# Editing a minibinder against a Novipirellula thiol:disulfide interchange protein

The target is a thiol:disulfide interchange protein from Novipirellula, possibly a single domain of it.

Target sequence: MSHVDKLKTSIVLLLVIFACQFQSASAQDVQWTHSPEQAVQWANQSKRMIIVSVGASWCHYCKKMDRDVWRNPTVARAIASEYVPLKLTDDQHRNLIKSMQISGYPATLIFTPDRRLVARMDGYVAPEKVLQTMQTLRVSIPPAPQVSRRVNPRL

Starting 64-residue binder: EELKKKFPVVEIMPLPGESDEETKKLFFSANSDILKKYKGKEAYEFLEREFERAKKKKTYKYLL

Structure prediction before any mutation:
């Protein structure tokens, strides 16, 4: 293998690595999970709250929230740093949505790391209100007394 | 026009061990934008009614 071929291979590998990093750094949208079970596991392991977007493909105001809130870079950064994002849709999660007594879309819900509902917003909510709610919950809920860092399943 | 049609309210659920007063403080903090945007007693009384309504509402507790 010639010296030039080794150099070409190394340069291509570096460019691929650089391009992958560029794409990750450029992501401005919320990086949704669609598995409730995975979201619960991640929240418990990371000690993060879960923010849940509930909607349907036919829902006009859900599309408006997608544009205004979930594609908002400030919202996406705040969620990426502090929350586990879960998206539930009428066609994929109908039984779960029904069990949560959600009668209209969109809805936005926030759960503790141990899966307990703490906040609910029904209908369209502007990005500023979502951000305010996220910040309020983060700073206003006092930490539990200094006990185990693992979340009890029943809290 | 009714305020609740124009202004979404964040409903706050009580956490284990939290008093009604602690839950109410969080509720008013999460909805402080309504108090800042609309003058006077009317906004405060609206949030008081919404807090009491949500407190009596039957609801689920856990994701999964």
């Amino acid at each position: 293998m010639s010296h030039v071929d080794k150099l070409k291979t190394s340069i291509v590998l570096l460019l691929v690595i650089f391009a992958c990093q560029f794409q990750s750094a450029s992501a401005q949208d919320v990086q949704w999970t669609h598995s409730p079970e995975q979201a619960v596991q991640w929240a418990n392991q990371s000690k993060r709250m879960i923010i849940v977007s509930v909607g349907a493909s036919w829902c006009h105001y859900c599309k408006k929230m997608d544009r205004d809130v979930w594609r908002n870079p400030t919202v996406a950064r705040a969620i990426a740093s502090e929350y586990v994002p879960l998206k539930l849709t009428d066609d994929q999660h109908r039984n779960l949505i029904k069990s949560m007594q959600i009668s209209g879309y969109p809805a936005t819900l926030i759960f503790t790391p141990d899966r307990r509902l703490v906040a609910r917003m029904d209908g369209y909510v502007a990005p500023e209100k979502v951000l305010q709610t996220m910040q309020t919950l983060r700073v206003s809920i006092p930490p539990a007394p200094q006990v185990s860092r693992r979340v009890n399943p029943r809290l | 026009e009714e305020l609740k049609k124009k202004f979404p309210v964040v409903e706050i659920m009580p956490l284990p061990g939290e008093s009604d007063e602690e839950t109410k403080k969080l509720f008013f903090s999460a909805n402080s934008d309504i108090l800042k945007k609309y003058k006077g007693k009317e906004a405060y009384e609206f949030l008081e009614r919404e807090f009491e309504r949500a407190k009596k509402k039957k609801t689920y507790k856990y994701l999964l």

The site centers on the target's Arg115 to Asp122 stretch, which pairs backbone to backbone with the binder's loop around Met13 and with its tail. The binder's second helix meets the target helix carrying Lys129 and Leu137, while the tail ends near the target's Val40 and Phe111. Every structure and outcome here is computed, not measured.

## P14K and L64I

P14K with L64I is predicted to be very harmful. The binder shifts pose, and Lys14 loses proline's backbone hydrogen bond to the target's Arg116. Where Leu64 nestled against the target's Pro36, Glu37, Val40 and Leu96, Ile64 only grazes Ser99.

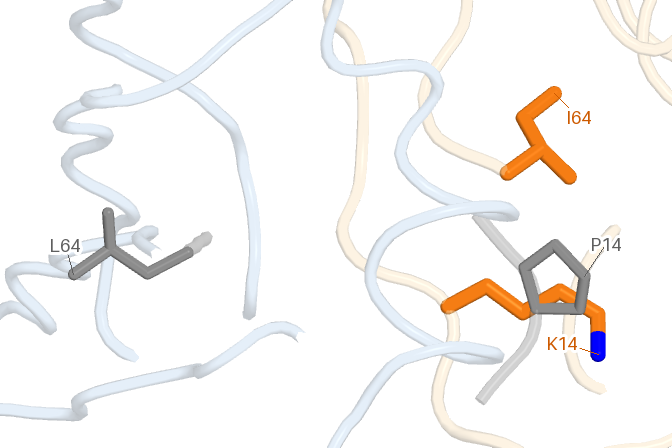
L64I and P14K, with the old binder overlaid on the new pose, have old side chains gray and new ones orange; target residues, blue in close-ups, are too distant to appear. Dashes in these pictures mark polar contacts in a single prediction; only those that persist from model to model count as bonds in the text.

## E11F and Y62D

With E11F and Y62D, computed binding goes down. Phe11 keeps the backbone bond to the target's Arg120, but Asp62 hardly reaches Arg115 and Arg116, which tyrosine lay against. A complementary charge may be a poor substitute for the ring.

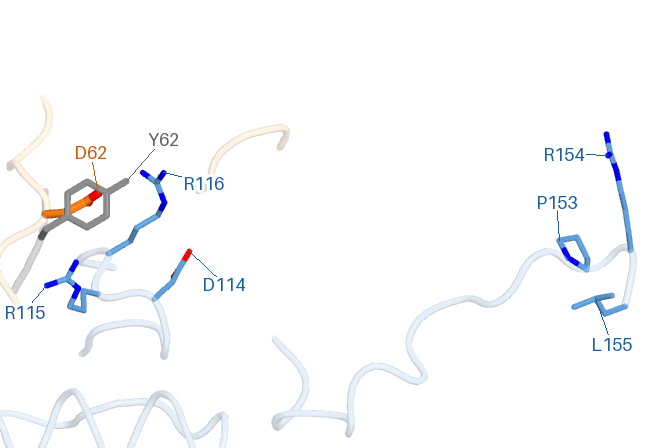
Y62D beside the target's Arg115 and Arg116.

## M13Y and Y38N

M13Y and Y38N increase predicted affinity and are carried forward. Like methionine, Tyr13 rests on the target's Leu117 and Val118 and bonds to the Val118 backbone. Binder position 38 has no lasting target contact either way, so the contacts leave the gain unexplained.

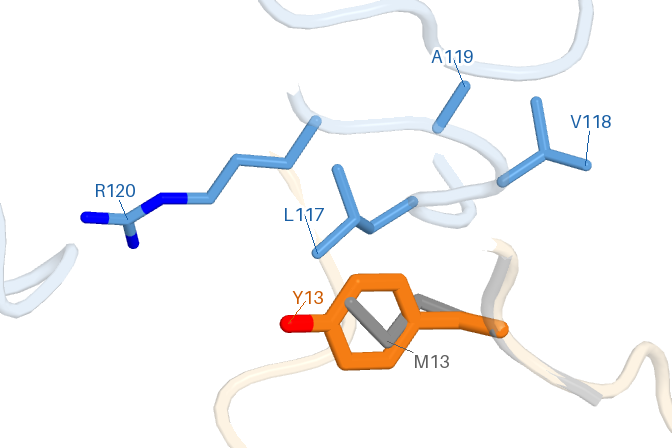
M13Y with target residues Leu117 to Arg120.

## P8I and Y13L

The P8I, Y13L variant is predicted to bind more weakly than the best design so far. Ile8 adds a backbone bond to the target's Lys129, and Leu13 keeps tyrosine's partners. Leucine may cover the strand less well, though this trial cannot isolate that.

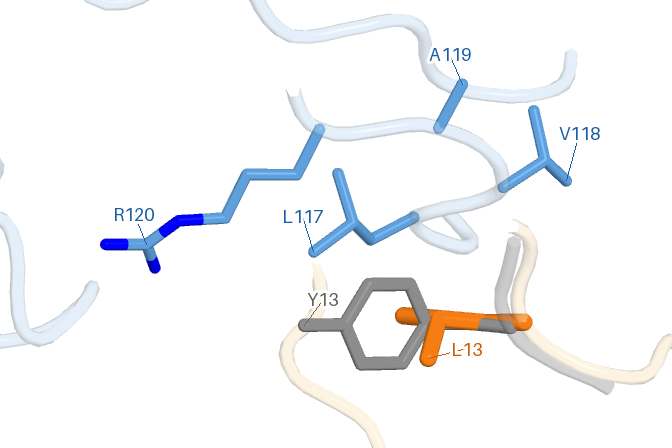
Y13L with target residues Leu117 to Arg120.

## E11K and I34L

Predicted affinity decreases with E11K and I34L. Lys11 turns repulsion from the target's Asp122 into a salt bridge, but now sits near the positive Arg120, perhaps trading one mismatch for another. Leu34 loses isoleucine's faint contact with the target's Lys129.

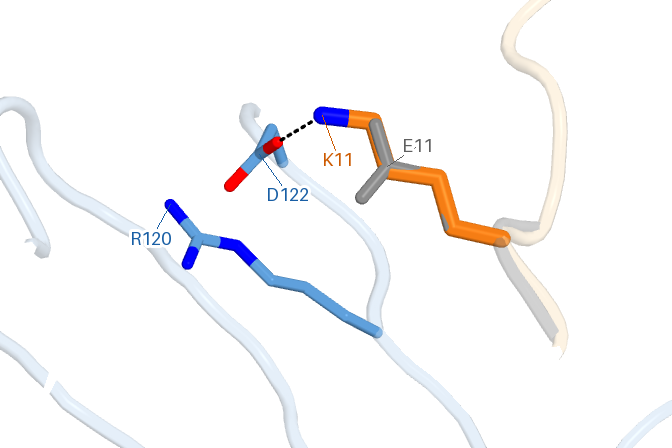
E11K near the target's Arg120 and Asp122.

## I12F and Y62F

Together, I12F and Y62F are predicted to be harmful. Phe12 extends beyond the target's Ala119 to Thr133, Thr136 and Leu137. Phe62, lacking the hydroxyl, gives up a hydrogen bond to the target's Arg116 and moves to Leu96 and Met100. That hydroxyl may help position the tail.

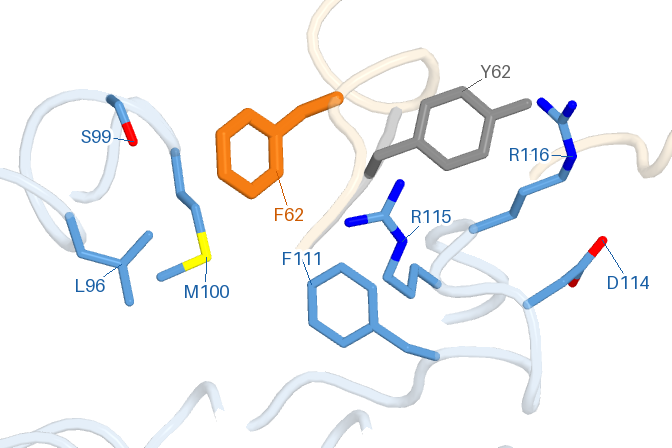
Y62F among the target's Leu96, Met100, Arg115 and Arg116.

## E18I and L26M

Computed binding goes up with E18I and L26M, and both stay. Met26 exchanges leucine's contact with the target's Leu137 for Thr136, Ser140 and Ile141, and Ile18 now brushes Ile141. Flexible methionine plausibly follows this helix surface better, though either edit could be responsible.

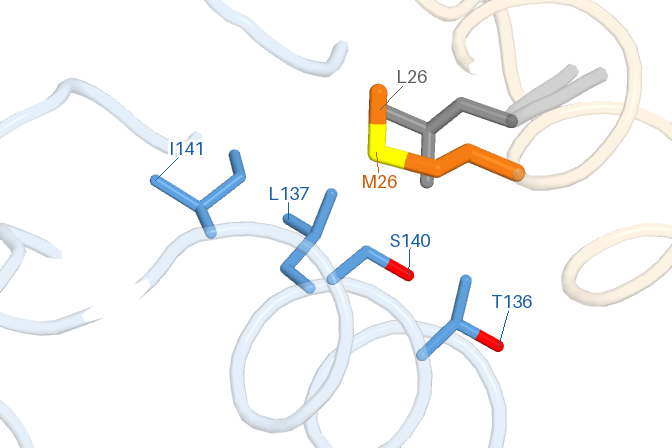
L26M with the target's Thr136, Leu137, Ser140 and Ile141.

## I12K, Y13M, P14Q and A30S

Combining I12K, Y13M, P14Q and A30S sharply decreases predicted affinity. No reliable pose emerges, so the new contacts are unknown. Ile12 had rested on the target's Ala119 and Ala30 on Thr133; charged or polar replacements may suit those spots poorly.

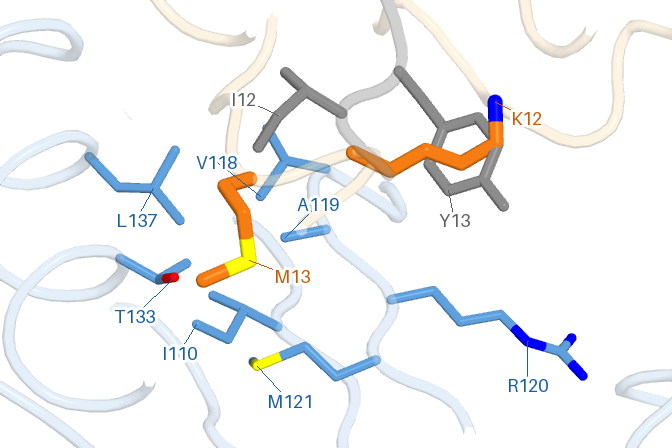
Y13M and I12K, overlaid on the earlier pose, near the target's Val118 to Met121.

## V10E, E11Y, Y13R and S29E

V10E, E11Y, Y13R and S29E make computed binding go far down, again without a dependable pose. Charges replace Val10, which touched the target's Met121, Tyr13, which covered Leu117 to Arg120, and Ser29, which hydrogen-bonded to Gln132 and Thr136. Burying those charges could be costly.

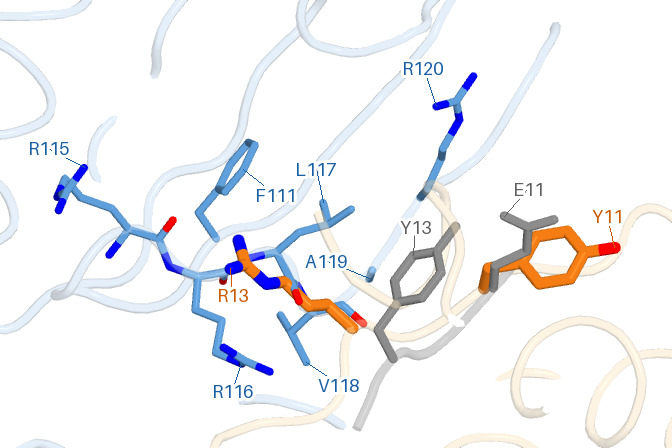
Y13R and E11Y, overlaid on the earlier pose, along the target's Arg115 to Arg120.

## E11K, D33N, K58R and Y62D

The design with E11K, D33N, K58R and Y62D is predicted to bind more weakly. Lys11 again meets both the target's Asp122 and Arg120, and Asn33 reduces a salt bridge with Lys129 to a hydrogen bond. Arg58 brings positive charge near the target's Arg116, which Asp62 no longer holds as tyrosine did.

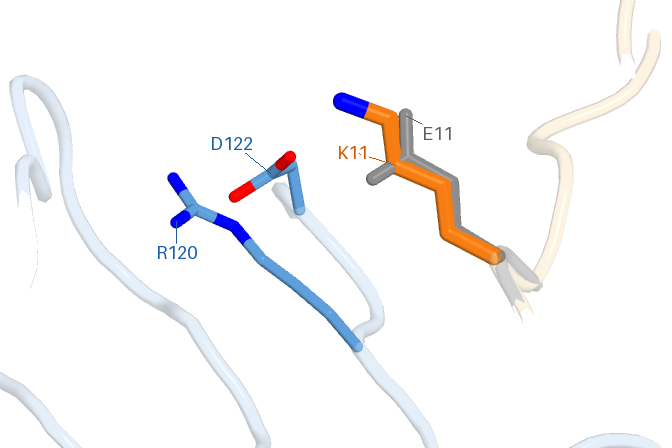
E11K beside the target's Arg120 and Asp122.

## V10A and E11Y

V10A plus E11Y is predicted to be harmless but no better, and is not kept. Ala10 retains the target's Met121 while losing Lys129. Tyr11 preserves the backbone bond to Arg120 without the repulsion from Asp122, so the effects might offset each other.

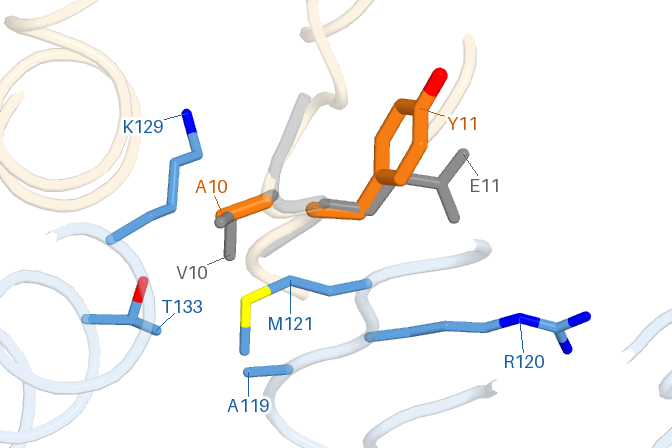
V10A and E11Y near the target's Arg120, Met121 and Lys129.

## D20E and K39P

Predicted affinity is about unchanged by D20E and K39P, and neither is retained. Neither binder position makes steady contact with the target before or after, which fits the result.

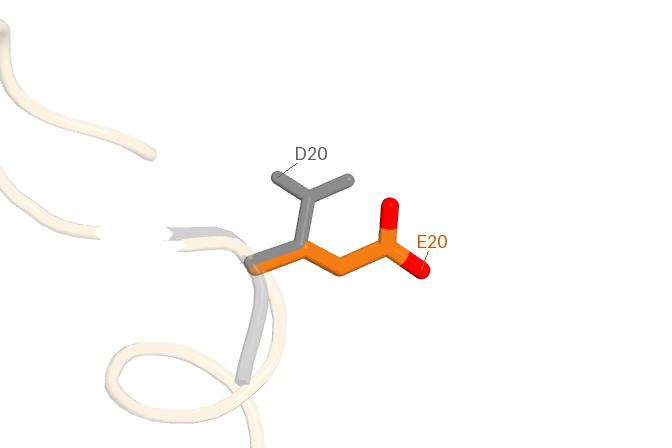
D20E, with no target residue near enough to draw.

## Y13L and A30Y

Y13L and A30Y are predicted to be strongly harmful. Leu13 keeps the target's Leu117 and Val118 but loses Ala119 and Arg120. Tyr30 reaches past Thr133 to Thr136 and Leu137, while the binder's Met26 leaves Thr136. The bulky ring may displace existing packing.

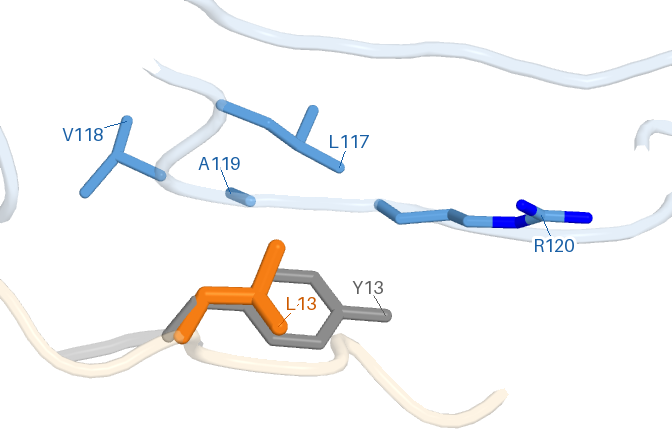
Y13L against the target's Leu117 to Arg120.

## K4R, P8T, A54V and Y60P

With K4R, P8T, A54V and Y60P, the binder is predicted to bind more tightly, becoming the best design so far. Thr8 keeps the backbone bond to the target's Lys129, adds packing against Met121 and Val125, and hydrogen-bonds to the Tyr124 backbone. Pro60 keeps the target's Met100 and Gln101 but gives up Phe111, Leu117 and Arg120. Arg4 and Val54 stay off the interface. Threonine's new grip or a stiffer tail could explain the gain.

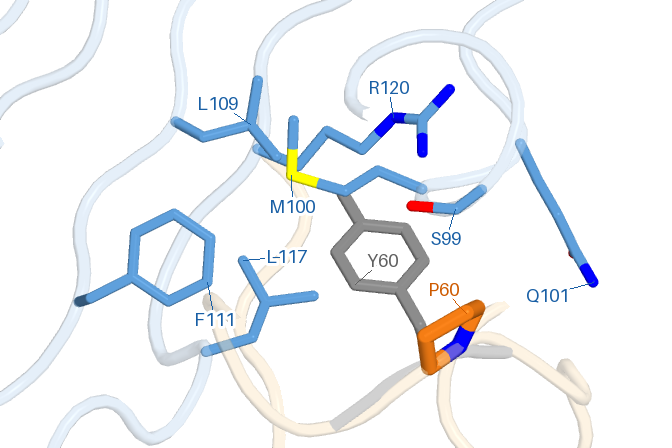
Y60P with the target's Met100, Gln101, Phe111, Leu117 and Arg120.

## V10P, E11D, Y13S and L15M

Computed binding goes down steeply with V10P, E11D, Y13S and L15M, and no trustworthy pose is found. Proline may distort the pairing loop, and serine offers little surface for the target's Leu117 and Val118. The replaced Leu15 had bridged the target's Thr112, Arg116, Val118 and Ile141.

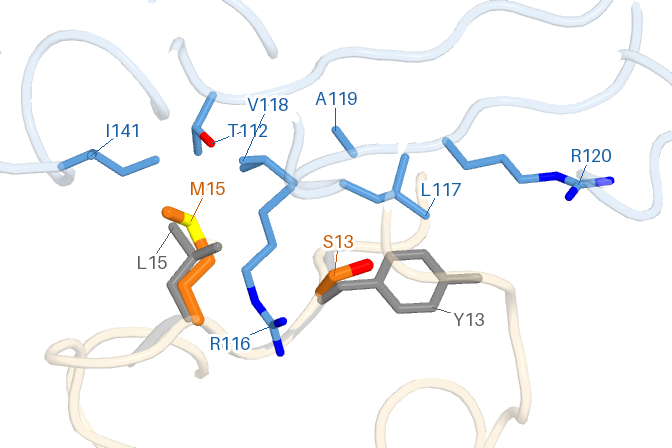
L15M and Y13S near the target's Thr112, Arg116, Val118 and Ile141.

## E11L and D33I

E11L and D33I decrease predicted affinity. Leu11 keeps glutamate's packing and backbone bond with the target's Arg120. Ile33 touches the target's Glu128 and Lys129 but cannot form a salt bridge, and the binder's Asn31 also loses its bond to Lys129. That lysine probably prefers polar partners.

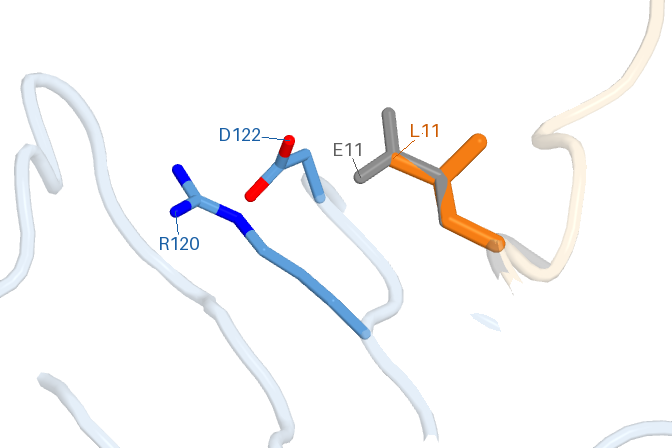
E11L by the target's Arg120 and Asp122.

## I12S, P14M, P16S and K61R

The I12S, P14M, P16S and K61R variant is predicted to bind far more weakly. Ser12 and Met14 only skim the target, like their predecessors, and Arg61 keeps the backbone bond to Leu117. Ser16 and the binder's Leu15 both lose the target's Arg116, suggesting the prolines help shape this loop.

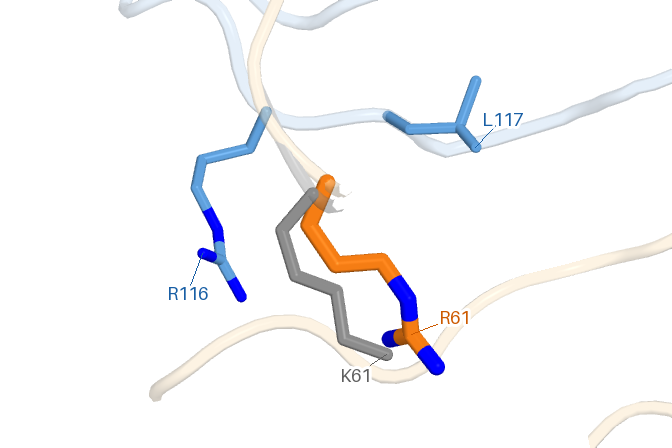
K61R next to the target's Arg116 and Leu117.

## The final design

The best design overall carries K4R, P8T, M13Y, E18I, L26M, Y38N, A54V and Y60P. It is predicted to bind far more tightly than the start, with a confidently modelled interface.

Final sequence: EELRKKFTVVEIYPLPGISDEETKKMFFSANSDILKKNKGKEAYEFLEREFERVKKKKTPKYLL

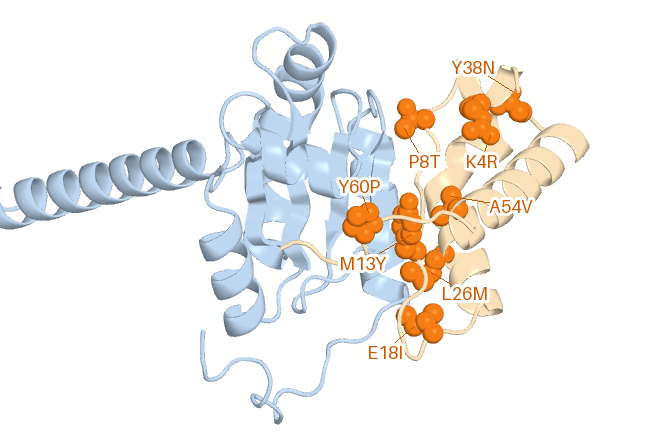
The final complex, target pale blue and binder pale orange, with changed side chains as orange spheres.

## What this target wants

Because edits came in groups, single-position preferences are inferences. The predictions favor backbone pairing from binder positions 11, 13, 61 and 63 to the target's Arg120, Val118, Leu117 and Arg115. Along that stretch they favor tyrosine at binder positions 13 and 62, leucine at 15, and proline at 14 and 16. The binder's Leu63 and Leu64 supply hydrophobic packing around the target's Val40 and Leu96.

On the target's helix, the favored partners are flexible Met26 against Ile141, small polar Ser29 for Gln132 and Thr136, and acidic Asp33 for Lys129. The binder's Thr8 adds packing and hydrogen bonding around the target's Tyr124 and Val125.

The predictions argue against lysine at binder position 11, bulk at 30, neutralizing 33, replacing either interface tyrosine, and rewriting several residues of the 10 to 16 loop at once.